Mutating an antibody Fv against an ASCH domain-containing protein

Target, an ASCH domain-containing protein from unclassified Chloroflexota (possibly one domain of it): MAEAIVSPDGKLQITRHSIVYPTMGPKSVQGALKNLSTAPVSAEIVVEFYDEPGTPLGQSTGVFKDIAPGEIRLFDLWAERLPNMYEVESHKIISLRTIA

Starting Fv, with heavy (H:) and light (L:) chains each numbered sequentially: VH: EVQLQQSGAELVRPGASVKLSCTASGFDFTYYYIHWVKQRPEQGLEWIGRIFPYLGRLEYDPSFQGKATITADTSSNTAYLELSSLTSEDTAVYYCTREDFVEGPYLDYWGQGTSVTVSS VL: DIQMTQSPASLSASVGETVTITCRASGNIDNELAWYQQKQGKSPQLLVYNADDLADGVPSRFSGSGSGTQYSLKINSLQPEDFGSYYCQHYDNRLPWTFGGGTKLEVK

A model of the two together, with the target as the first chain:
């Protein structure tokens, strides 16, 4: 179940996120990020990746600057540079926050 | 209003290359996947691939590897499809289309199509 | 990759009739399926997404249904403007995305 995630300050929402199995390149987490506030904000998203038993394999961080009020933006965070990136089986959004 | 305006019809010779364009208006295409779809005369739709212009992220159906090259120019809000080493099998209408991602990743707006005719 | 098998390939029907078009996916696609309508000489247009959600402006006589690998598009009480071609497509998280072979819906 892809559940909505809201930042602690209530300004940002991830409305959709899932692992995608591309024809080329590493697996990724793709999703939609919305600015719920009335001013431009910048965002940081941190995703953690896991193998089939649930062992953490590493994290990917995305920075998204100057998201306009009400703007929805696609994000695409690669599972690259992880020790065992081909063993990725699941993910979790572990942080969503506004940044300066 | 969301629009995808495609370039005009092409009549080309076998073995040549052609580059088709798709210009977006009414949205910032930098943050959307733009897809290309082929439709041969009286045939169905074939997915060619997609590009995410912000990151230059590319996907191709394996059957179009080496035939199709998808690029984008964010300064002009324009995506491109280049087809190389043309044969009669490349005679088709080529559509660009936008992936919606708000409620799911499906194709919500389509360009008008560009007809490519390969004749000897 | 996931293949879509669409049937029938062609269908003749009269205005006022009810028709059903089906698609079968070669693997579970969890309702990540769209239907497109293409009228003669026009580009495709989104009709249904997520298997059973109507796109904006689509008349309620259209309905989508299904789950897993089996999906259907139903058109109740056909209107003259409904004739044309229909395509299903999966957008499962396993690429590539593929279309069904299409159904040409003709009058009479």
């Amino acid at each position: 179940m892809a559940e909505a995630i809201v930042s602690p300050d209530g300004k940002l929402q991830i409305t959709r996120h899932s692992i995608v199995y591309p024809t080329m390149g590493p697996k990724s987490v793709q999703g939609a990020l919305k600015n719920l506030s009335t001013a431009p904000v910048s965002a940081e998203i941190v995703v953690e990746f896991y193998d089939e038993p649930g062992t953490p394999l590493g994290q990917s961080t995305g920075v998204f600057k100057d998201i306009a009020p009400g703007e929805i933006r696609l994000f695409d965070l690669w599972a690259e540079r992880l020790p065992n990136m081909y063993e990725v089986e699941s993910h979790k959004i572990i942080s969503l926050r506004t940044i300066a | 209003e969301v629009q995808l305006q495609q370039s005009g019809a092409e009549l080309v010779r076998p073995g040549a290359s052609v580059k088709l364009s798709c210009t977006a208006s009414g949205f910032d295409f930098t943050y959307y996947y733009i897809h290309w779809v082929k439709q041969r005369p009286e045939q169905g739709l074939e997915w060619i691939g997609r590009i995410f212009p912000y990151l230059g992220r590319l996907e191709y159906d394996p059957s179009f590897q080496g035939k199709a090259t998808i690029t984008a120019d964010t300064s002009s809000n324009t995506a491109y499809l280049e087809l190389s080493s043309l044969t009669s099998e490349d005679t088709a209408v080529y559509y660009c289309t936008r992936e919606d991602f708000v409620e799911g990743p499906y194709l919500d707006y389509w360009g008008q199509g560009t007809s490519v005719t390969v004749s000897s | 990759d996931i293949q879509m098998t669409q049937s029938p390939a062609s269908l003749s029907a009269s205005v006022g009739e009810t028709v059903t078009i089906t698609c079968r996916a070669s693997g579970n696609i969890d309702n990540e399926l769209a239907w497109y309508q293409q009228k003669q000489g026009k580009s495709p247009q989104l009709l249904v997404y997520n298997a059973d959600d109507l796109a904006d402006g689509v008349p309620s006589r259209f309905s989508g249904s299904g789950s897993g690998t089996q999906y259907s598009l139903k058109i109740n009480s056909l209107q003259p403007e409904d004739f044309g071609s229909y395509y299903c497509q999966h957008y499962d998280n396993r690429l590539p995305w593929t279309f069904g072979g299409g159904t040409k819906l003709e009058v009479k």

Every structure and outcome here is calculated, and none is measured.

1. What happens if we mutate H:tyrosine 31 to threonine, H:leucine 55 to phenylalanine and L:asparagine 93 to serine? In the starting design, our first reference, H:Tyr31 rests against target Arg73 and H:Leu55 grazes target Asp76. L:Asn93 lies along target Ile19, Val20 and Tyr21, hydrogen-bonding to their backbone. Prediction: The calculation strongly disfavors this candidate. H:Thr31 meets target Leu74 and H:Phe55 covers Leu74 through Asp76, but L:Ser93 only skims Ile19 and Tyr21. The pose shifts, and H:Tyr33 loses its hydrogen bond to target Asp76. The lost bonds probably outweigh the new packing.

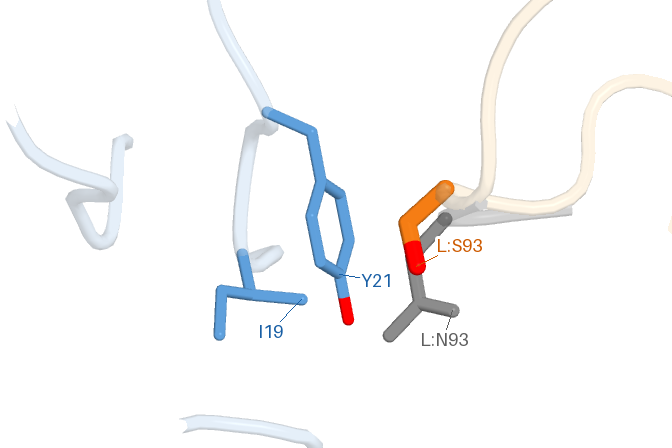
L:asparagine 93 to serine near target Ile19 and Tyr21, with the old binder laid onto the new pose, the old side chain gray, the new one orange and the target blue. Throughout, dashed lines are the polar contacts of just the one model drawn; the text counts only contacts that most of the models share.

2. How does H:arginine 57 to asparagine fare? The arginine lies against target Trp78. Prediction: It is strongly disfavored, and the calculation finds no reliable placement for the Fv. A long, positively charged side chain suits a tryptophan ring, and asparagine may lack both the reach and the charge.

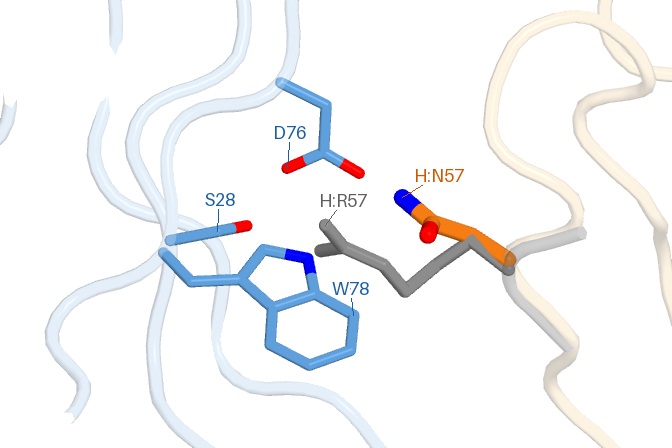
H:arginine 57 to asparagine, overlaid on the reference pose near target Ser28, Asp76 and Trp78.

3. What about H:phenylalanine 52 to aspartate, L:asparagine 93 to serine and L:leucine 95 to isoleucine? H:Phe52 contacts target Leu74 and Asp76. Both light-chain residues pair backbone to backbone with target Tyr21, and L:Leu95 also touches Pro22. Prediction: This combination is heavily disfavored. No dependable pose emerges. Aspartate could be repelled by target Asp76, and isoleucine's branch could crowd the paired backbones, but the effects cannot be separated.

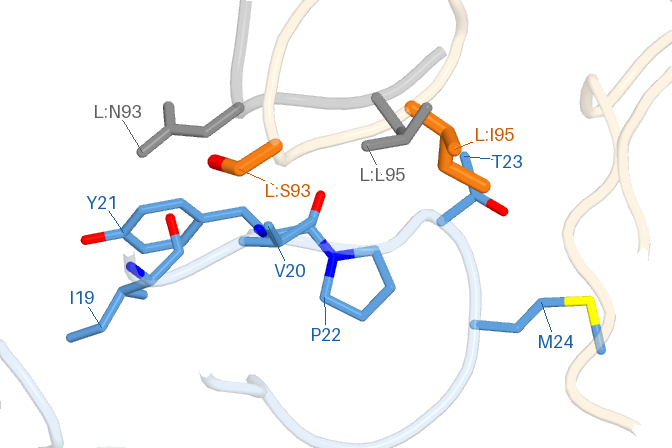
L:asparagine 93 to serine and L:leucine 95 to isoleucine, overlaid on the reference pose along target Ile19 through Met24.

4. What follows from H:tyrosine 33 to histidine, H:arginine 57 to histidine and L:leucine 95 to glutamine? H:Tyr33 touches target Leu74 and hydrogen-bonds to Asp76, H:Arg57 meets Trp78, and L:Leu95 engages Tyr21 and Pro22. Prediction: The calculation disfavors the candidate by a wide margin. Its pose is too uncertain to read. Shorter or more polar side chains plausibly weaken several parts of the interface at once.

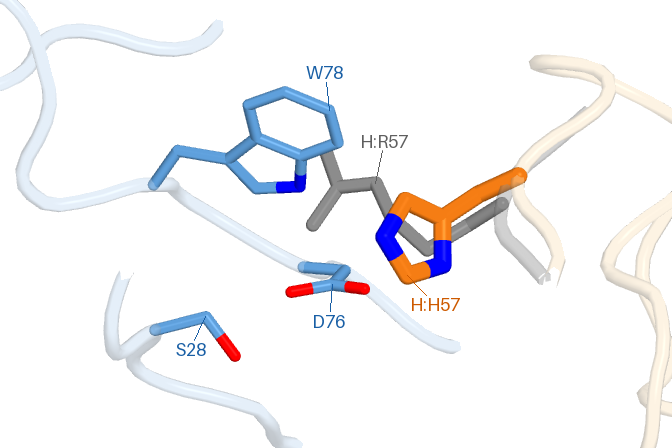
H:arginine 57 to histidine, superimposed on the reference pose beside target Ser28, Asp76 and Trp78.

5. What does L:leucine 95 to methionine do alone? The leucine sits against target Pro22 while its backbone bonds to Tyr21. Prediction: The mutation is strongly disfavored, with no convincing pose. Methionine is also hydrophobic, so leucine's branched shape may be what fits the proline and steadies the backbone pairing.

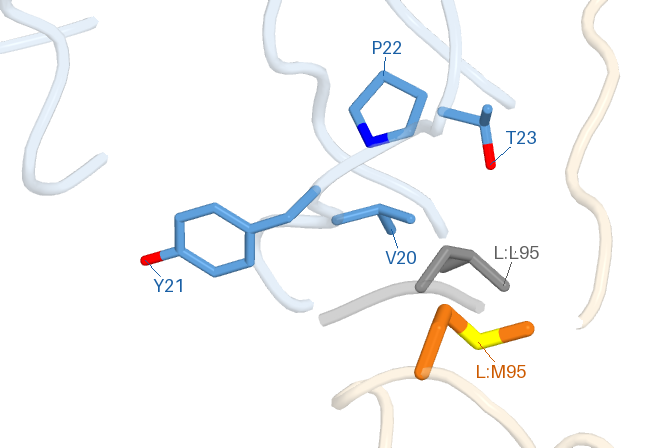
L:leucine 95 to methionine beside target Val20, Tyr21, Pro22 and Thr23.

6. What if we combine H:phenylalanine 52 to leucine, H:glutamate 59 to methionine and L:proline 96 to tyrosine? H:Phe52 covers target Leu74 and Asp76. H:Glu59 touches target Pro22 and hydrogen-bonds to Thr23, which L:Pro96 also contacts. Prediction: The set is heavily disfavored by the calculation, and its placement is unresolved. Methionine cannot reproduce glutamate's hydrogen bonds, and tyrosine may crowd target Thr23, though neither is tested alone.

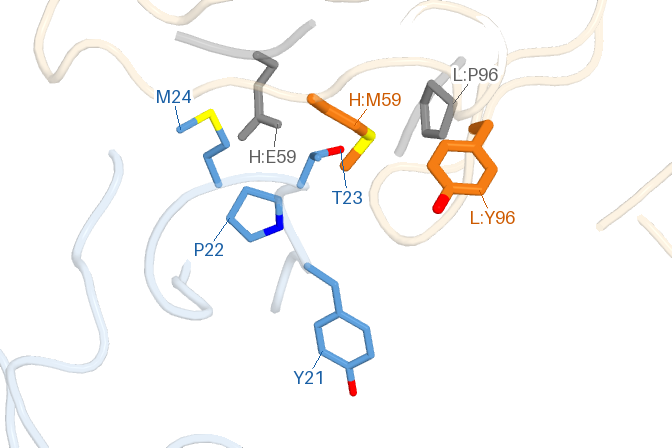
H:glutamate 59 to methionine and L:proline 96 to tyrosine near target Tyr21 through Met24.

7. How does the design respond to H:tyrosine 33 to methionine? The tyrosine leans on target Leu74 and hydrogen-bonds to Asp76. Prediction: The calculation disfavors it. H:Met33 only brushes target Gln30. Nearby, H:Tyr31 trades target Arg73 for Leu74, H:Tyr54 also reaches Leu74, and H:Arg57 bonds to Ser28. These adjustments apparently do not replace a ring that supplies both packing and a hydroxyl group.

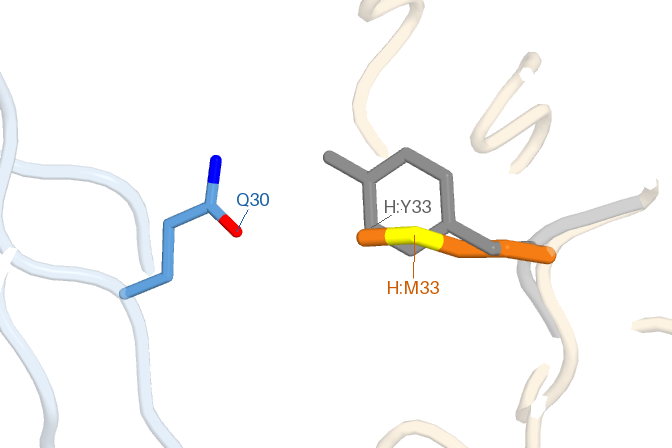
H:tyrosine 33 to methionine near target Gln30, with the old binder laid onto the new pose.

8. What would you expect from H:tyrosine 31 to glycine? The tyrosine lies against target Arg73. Prediction: This candidate is strongly disfavored and yields no trustworthy pose. Glycine removes the surface that meets the arginine and may also make the loop too flexible.

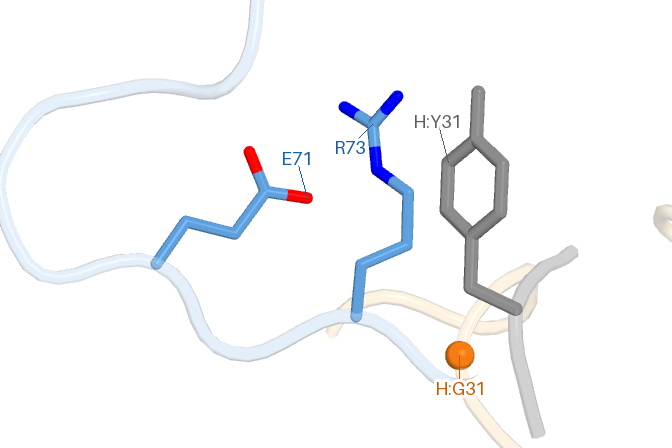
H:tyrosine 31 to glycine, overlaid on the reference pose near target Glu71 and Arg73.

9. What comes of H:glutamate 103 to serine? This residue in the third heavy-chain loop makes only glancing contact with target Arg16. Prediction: The calculation favors the mutation, and the candidate becomes the reference. H:Ser103 grazes Arg16 just as lightly. The contacts do not explain the gain, but an acid near an arginine is evidently not always an asset.

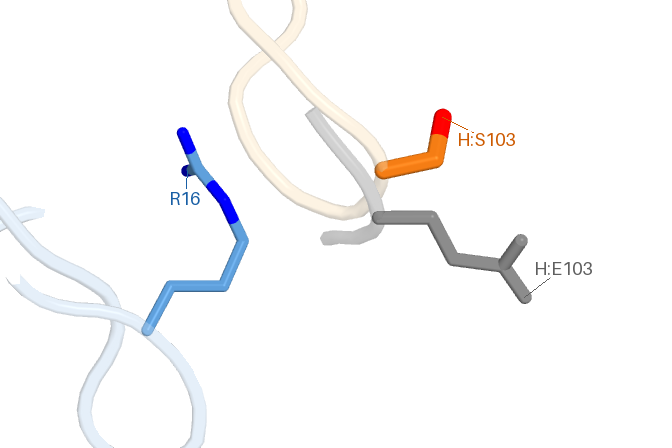
H:glutamate 103 to serine beside target Arg16.

10. How do H:phenylalanine 52 to leucine, H:tyrosine 54 to aspartate and H:leucine 58 to threonine fare together? H:Phe52 meets target Leu74 and Asp76, H:Tyr54 bonds to the backbone of target Val63, and H:Leu58 skims Met24. Prediction: They are disfavored. H:Leu52 scarcely reaches target Asp76, and the other new residues hold no lasting contact. L:Glu32 gains a salt bridge to target Arg16, but H:Glu59 loses its bonds to Thr23. The second heavy-chain loop seems to loosen its hold.

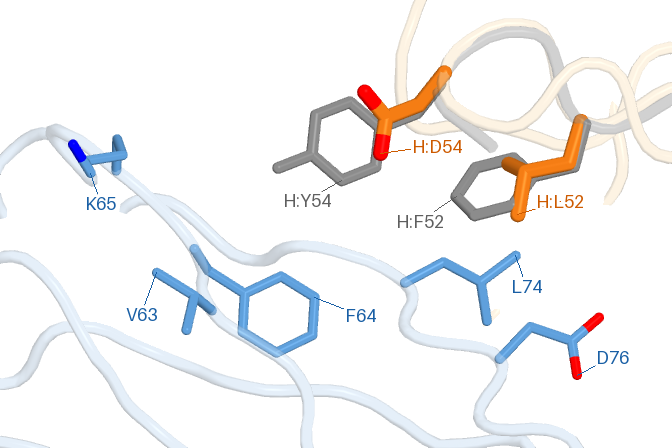
H:phenylalanine 52 to leucine and H:tyrosine 54 to aspartate near target Val63, Phe64, Leu74 and Asp76.

11. What about H:phenylalanine 52 to isoleucine, H:arginine 57 to lysine and L:leucine 95 to methionine? Their target partners are, respectively, Leu74 and Asp76; Trp78; and Tyr21 and Pro22. Prediction: The calculation strongly disfavors the combination and settles on no clear pose. L:Met95, already heavily disfavored alone, could account for this, so we learn little about the other mutations.

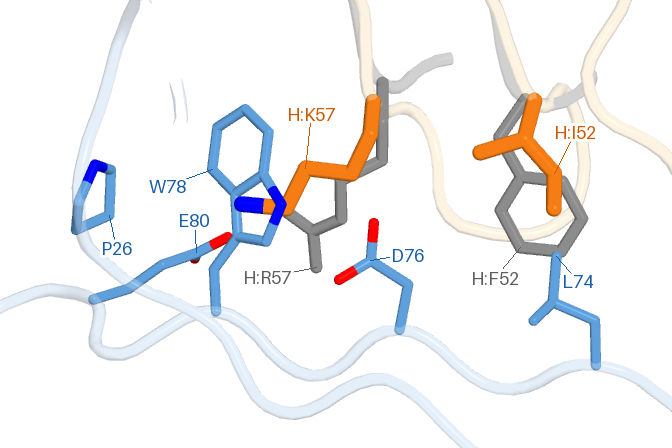
H:arginine 57 to lysine and H:phenylalanine 52 to isoleucine, overlaid on the reference pose near target Leu74, Asp76 and Trp78.

12. What happens with H:isoleucine 34 to threonine, H:phenylalanine 52 to leucine and H:aspartate 100 to asparagine? Only H:Phe52 consistently touches the target, at Leu74 and Asp76. Prediction: This candidate is favored, and all three mutations enter the reference. H:Leu52 keeps target Leu74, while H:Thr34 and H:Asn100 make no stable contact. H:Tyr54 now meets target Arg73 and bonds to the Leu74 backbone, and H:Leu55 reaches Phe64. The smaller leucine may let its neighbors settle closer. However, it also appears in disfavored candidates 6 and 10, so the credit belongs to the set.

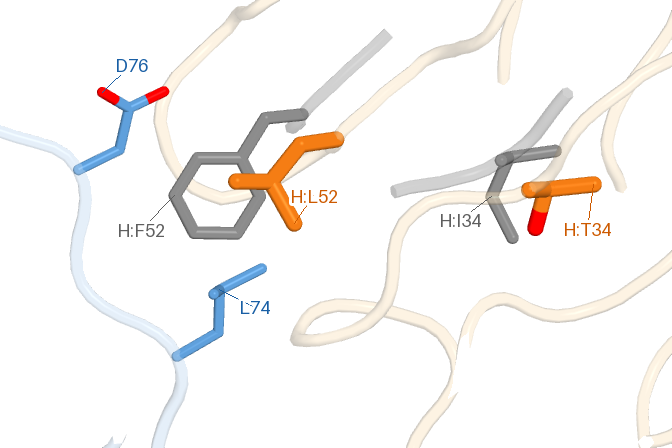
H:phenylalanine 52 to leucine and H:isoleucine 34 to threonine, with target Leu74 and Asp76.

13. What if we mutate H:phenylalanine 29 to serine, L:aspartate 92 to tyrosine and L:tryptophan 97 to tyrosine? None of these residues has a persistent target contact. Prediction: Favored by the calculation, the candidate becomes the reference. Of the new residues, only L:Tyr97 reaches the target, brushing Val20. Elsewhere, H:Arg50 and H:Glu99 gain hydrogen bonds to target Gln30, and H:Trp47 packs against Thr23 as L:Pro96 eases away. L:Asn93 loses its bond to target Ile19, and H:Arg57 its packing against Asp76. The benefit is probably indirect, through loop positioning, and cannot be assigned to one mutation.

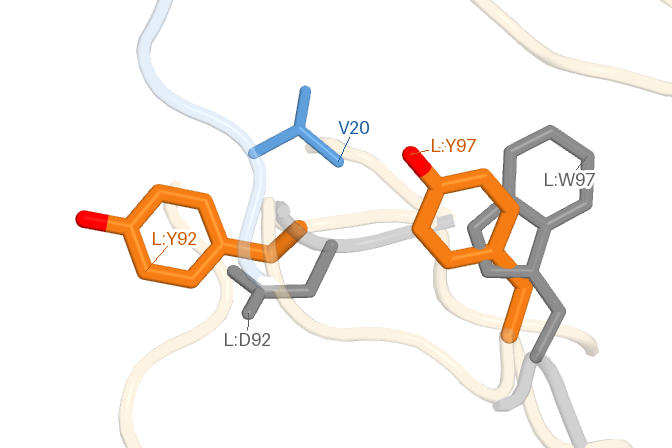
L:tryptophan 97 to tyrosine and L:aspartate 92 to tyrosine, with target Val20.

14. What follows from H:arginine 57 to histidine, H:glutamate 59 to glutamine and L:proline 96 to glycine? H:Arg57 bonds to the backbone of target Asp76 and lies on Trp78, H:Glu59 contacts Pro22, and L:Pro96 grazes Thr23. Prediction: The calculation heavily disfavors this set, leaving no reliable pose. Losing the arginine is a likely contributor, given candidate 2, and glycine may also slacken the light-chain loop.

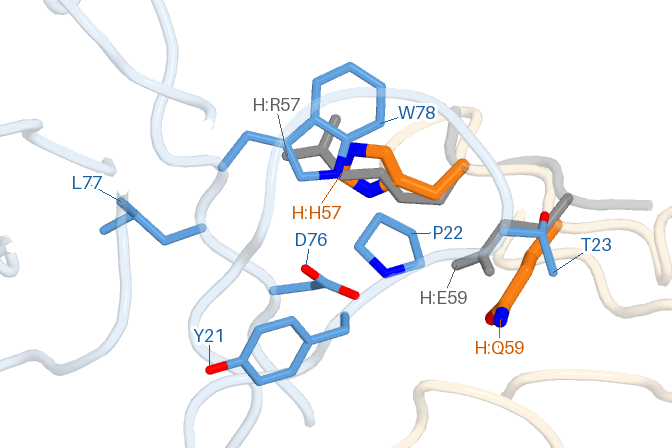
H:arginine 57 to histidine and H:glutamate 59 to glutamine, overlaid on the reference pose near target Pro22, Thr23, Asp76 and Trp78.

15. How about H:tyrosine 54 to glutamate, H:leucine 107 to phenylalanine and L:asparagine 31 to aspartate? H:Tyr54 rests against target Phe64 and Arg73 and bonds to the Leu74 backbone; the others have no regular target contact. Prediction: The candidate is disfavored. H:Glu54 only skims the tyrosine's partners, and H:Leu55 loses its packing against target Phe64. This patch seems to suit an aromatic ring more than a charge opposite to Arg73, although the other mutations may contribute.

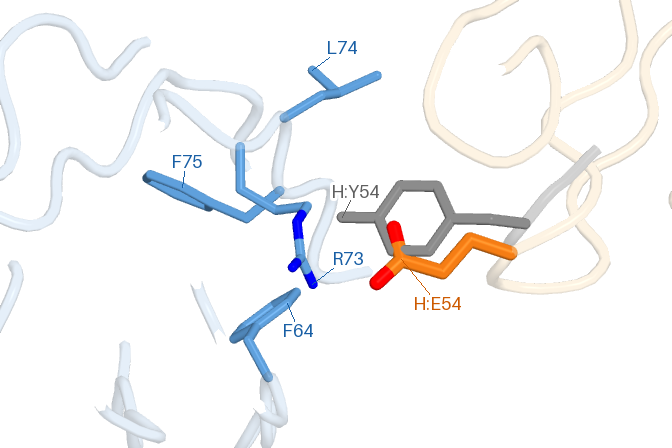
H:tyrosine 54 to glutamate beside target Phe64, Arg73, Leu74 and Phe75.

16. What does H:valine 102 to glutamate do? The valine sits against target Ile72. Prediction: The calculation is essentially indifferent, and the reference keeps valine. H:Glu102 still contacts Ile72, perhaps using the carbon portion of its side chain while the charge stays in water.

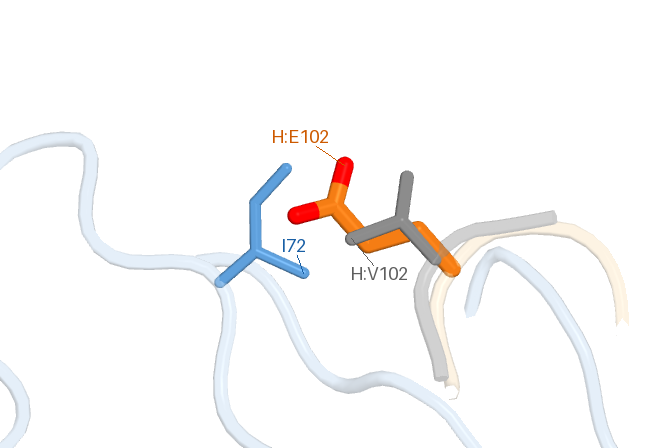
H:valine 102 to glutamate beside target Ile72.

The best design overall is candidate 13, which also carries the mutations of candidates 9 and 12. The calculation strongly favors it over the start and models its interface with confidence.

Its sequence is: VH: EVQLQQSGAELVRPGASVKLSCTASGFDSTYYYTHWVKQRPEQGLEWIGRILPYLGRLEYDPSFQGKATITADTSSNTAYLELSSLTSEDTAVYYCTRENFVSGPYLDYWGQGTSVTVSS VL: DIQMTQSPASLSASVGETVTITCRASGNIDNELAWYQQKQGKSPQLLVYNADDLADGVPSRFSGSGSGTQYSLKINSLQPEDFGSYYCQHYYNRLPYTFGGGTKLEVK

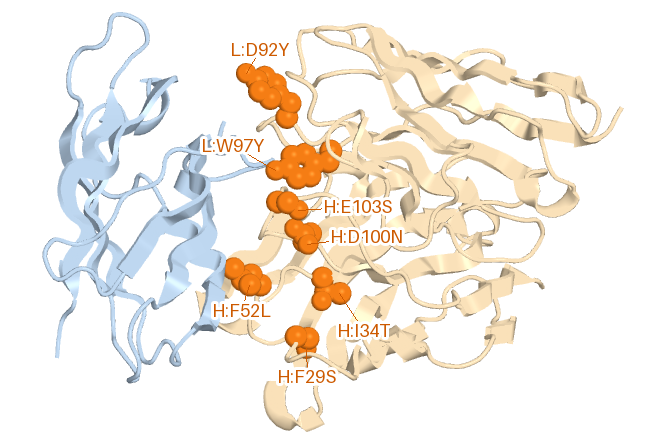
The whole final complex, with the target pale blue, the binder pale orange and the side chains that differ from the start as orange spheres.

What, then, does this target want from a binder? The predictions favor aromatic and hydrophobic side chains along its strand from Ile72 to Trp78. H:Tyr31 covers target Arg73, H:Phe101 spans Ile72 through Leu74, and H:Tyr33 and H:Tyr54 combine ring packing with hydrogen bonds, to Asp76 and the Leu74 backbone respectively. H:Leu52 suffices against target Leu74 in the final combination, H:Leu55 meets Phe64, and the long H:Arg57 reaches Trp78. Against target Ile72, H:Val102 and H:Glu102 do about equally well.

Along target Tyr21 through Met24, the predictions favor backbone pairing from L:Asn93 and L:Leu95, with that leucine and H:Glu59 against Pro22. Target Gln30 takes polar partners, H:Arg50 and H:Glu99.

The clearest things to avoid are the tested replacements of H:Tyr31, H:Tyr33, H:Arg57 and L:Leu95, since each position has a mutation disfavored on its own. Acids at heavy-chain positions 52 and 54 also look unfavorable, though they appear only in combinations. The predicted gains come from candidates that keep the anchoring residues and mostly change positions with little direct target contact.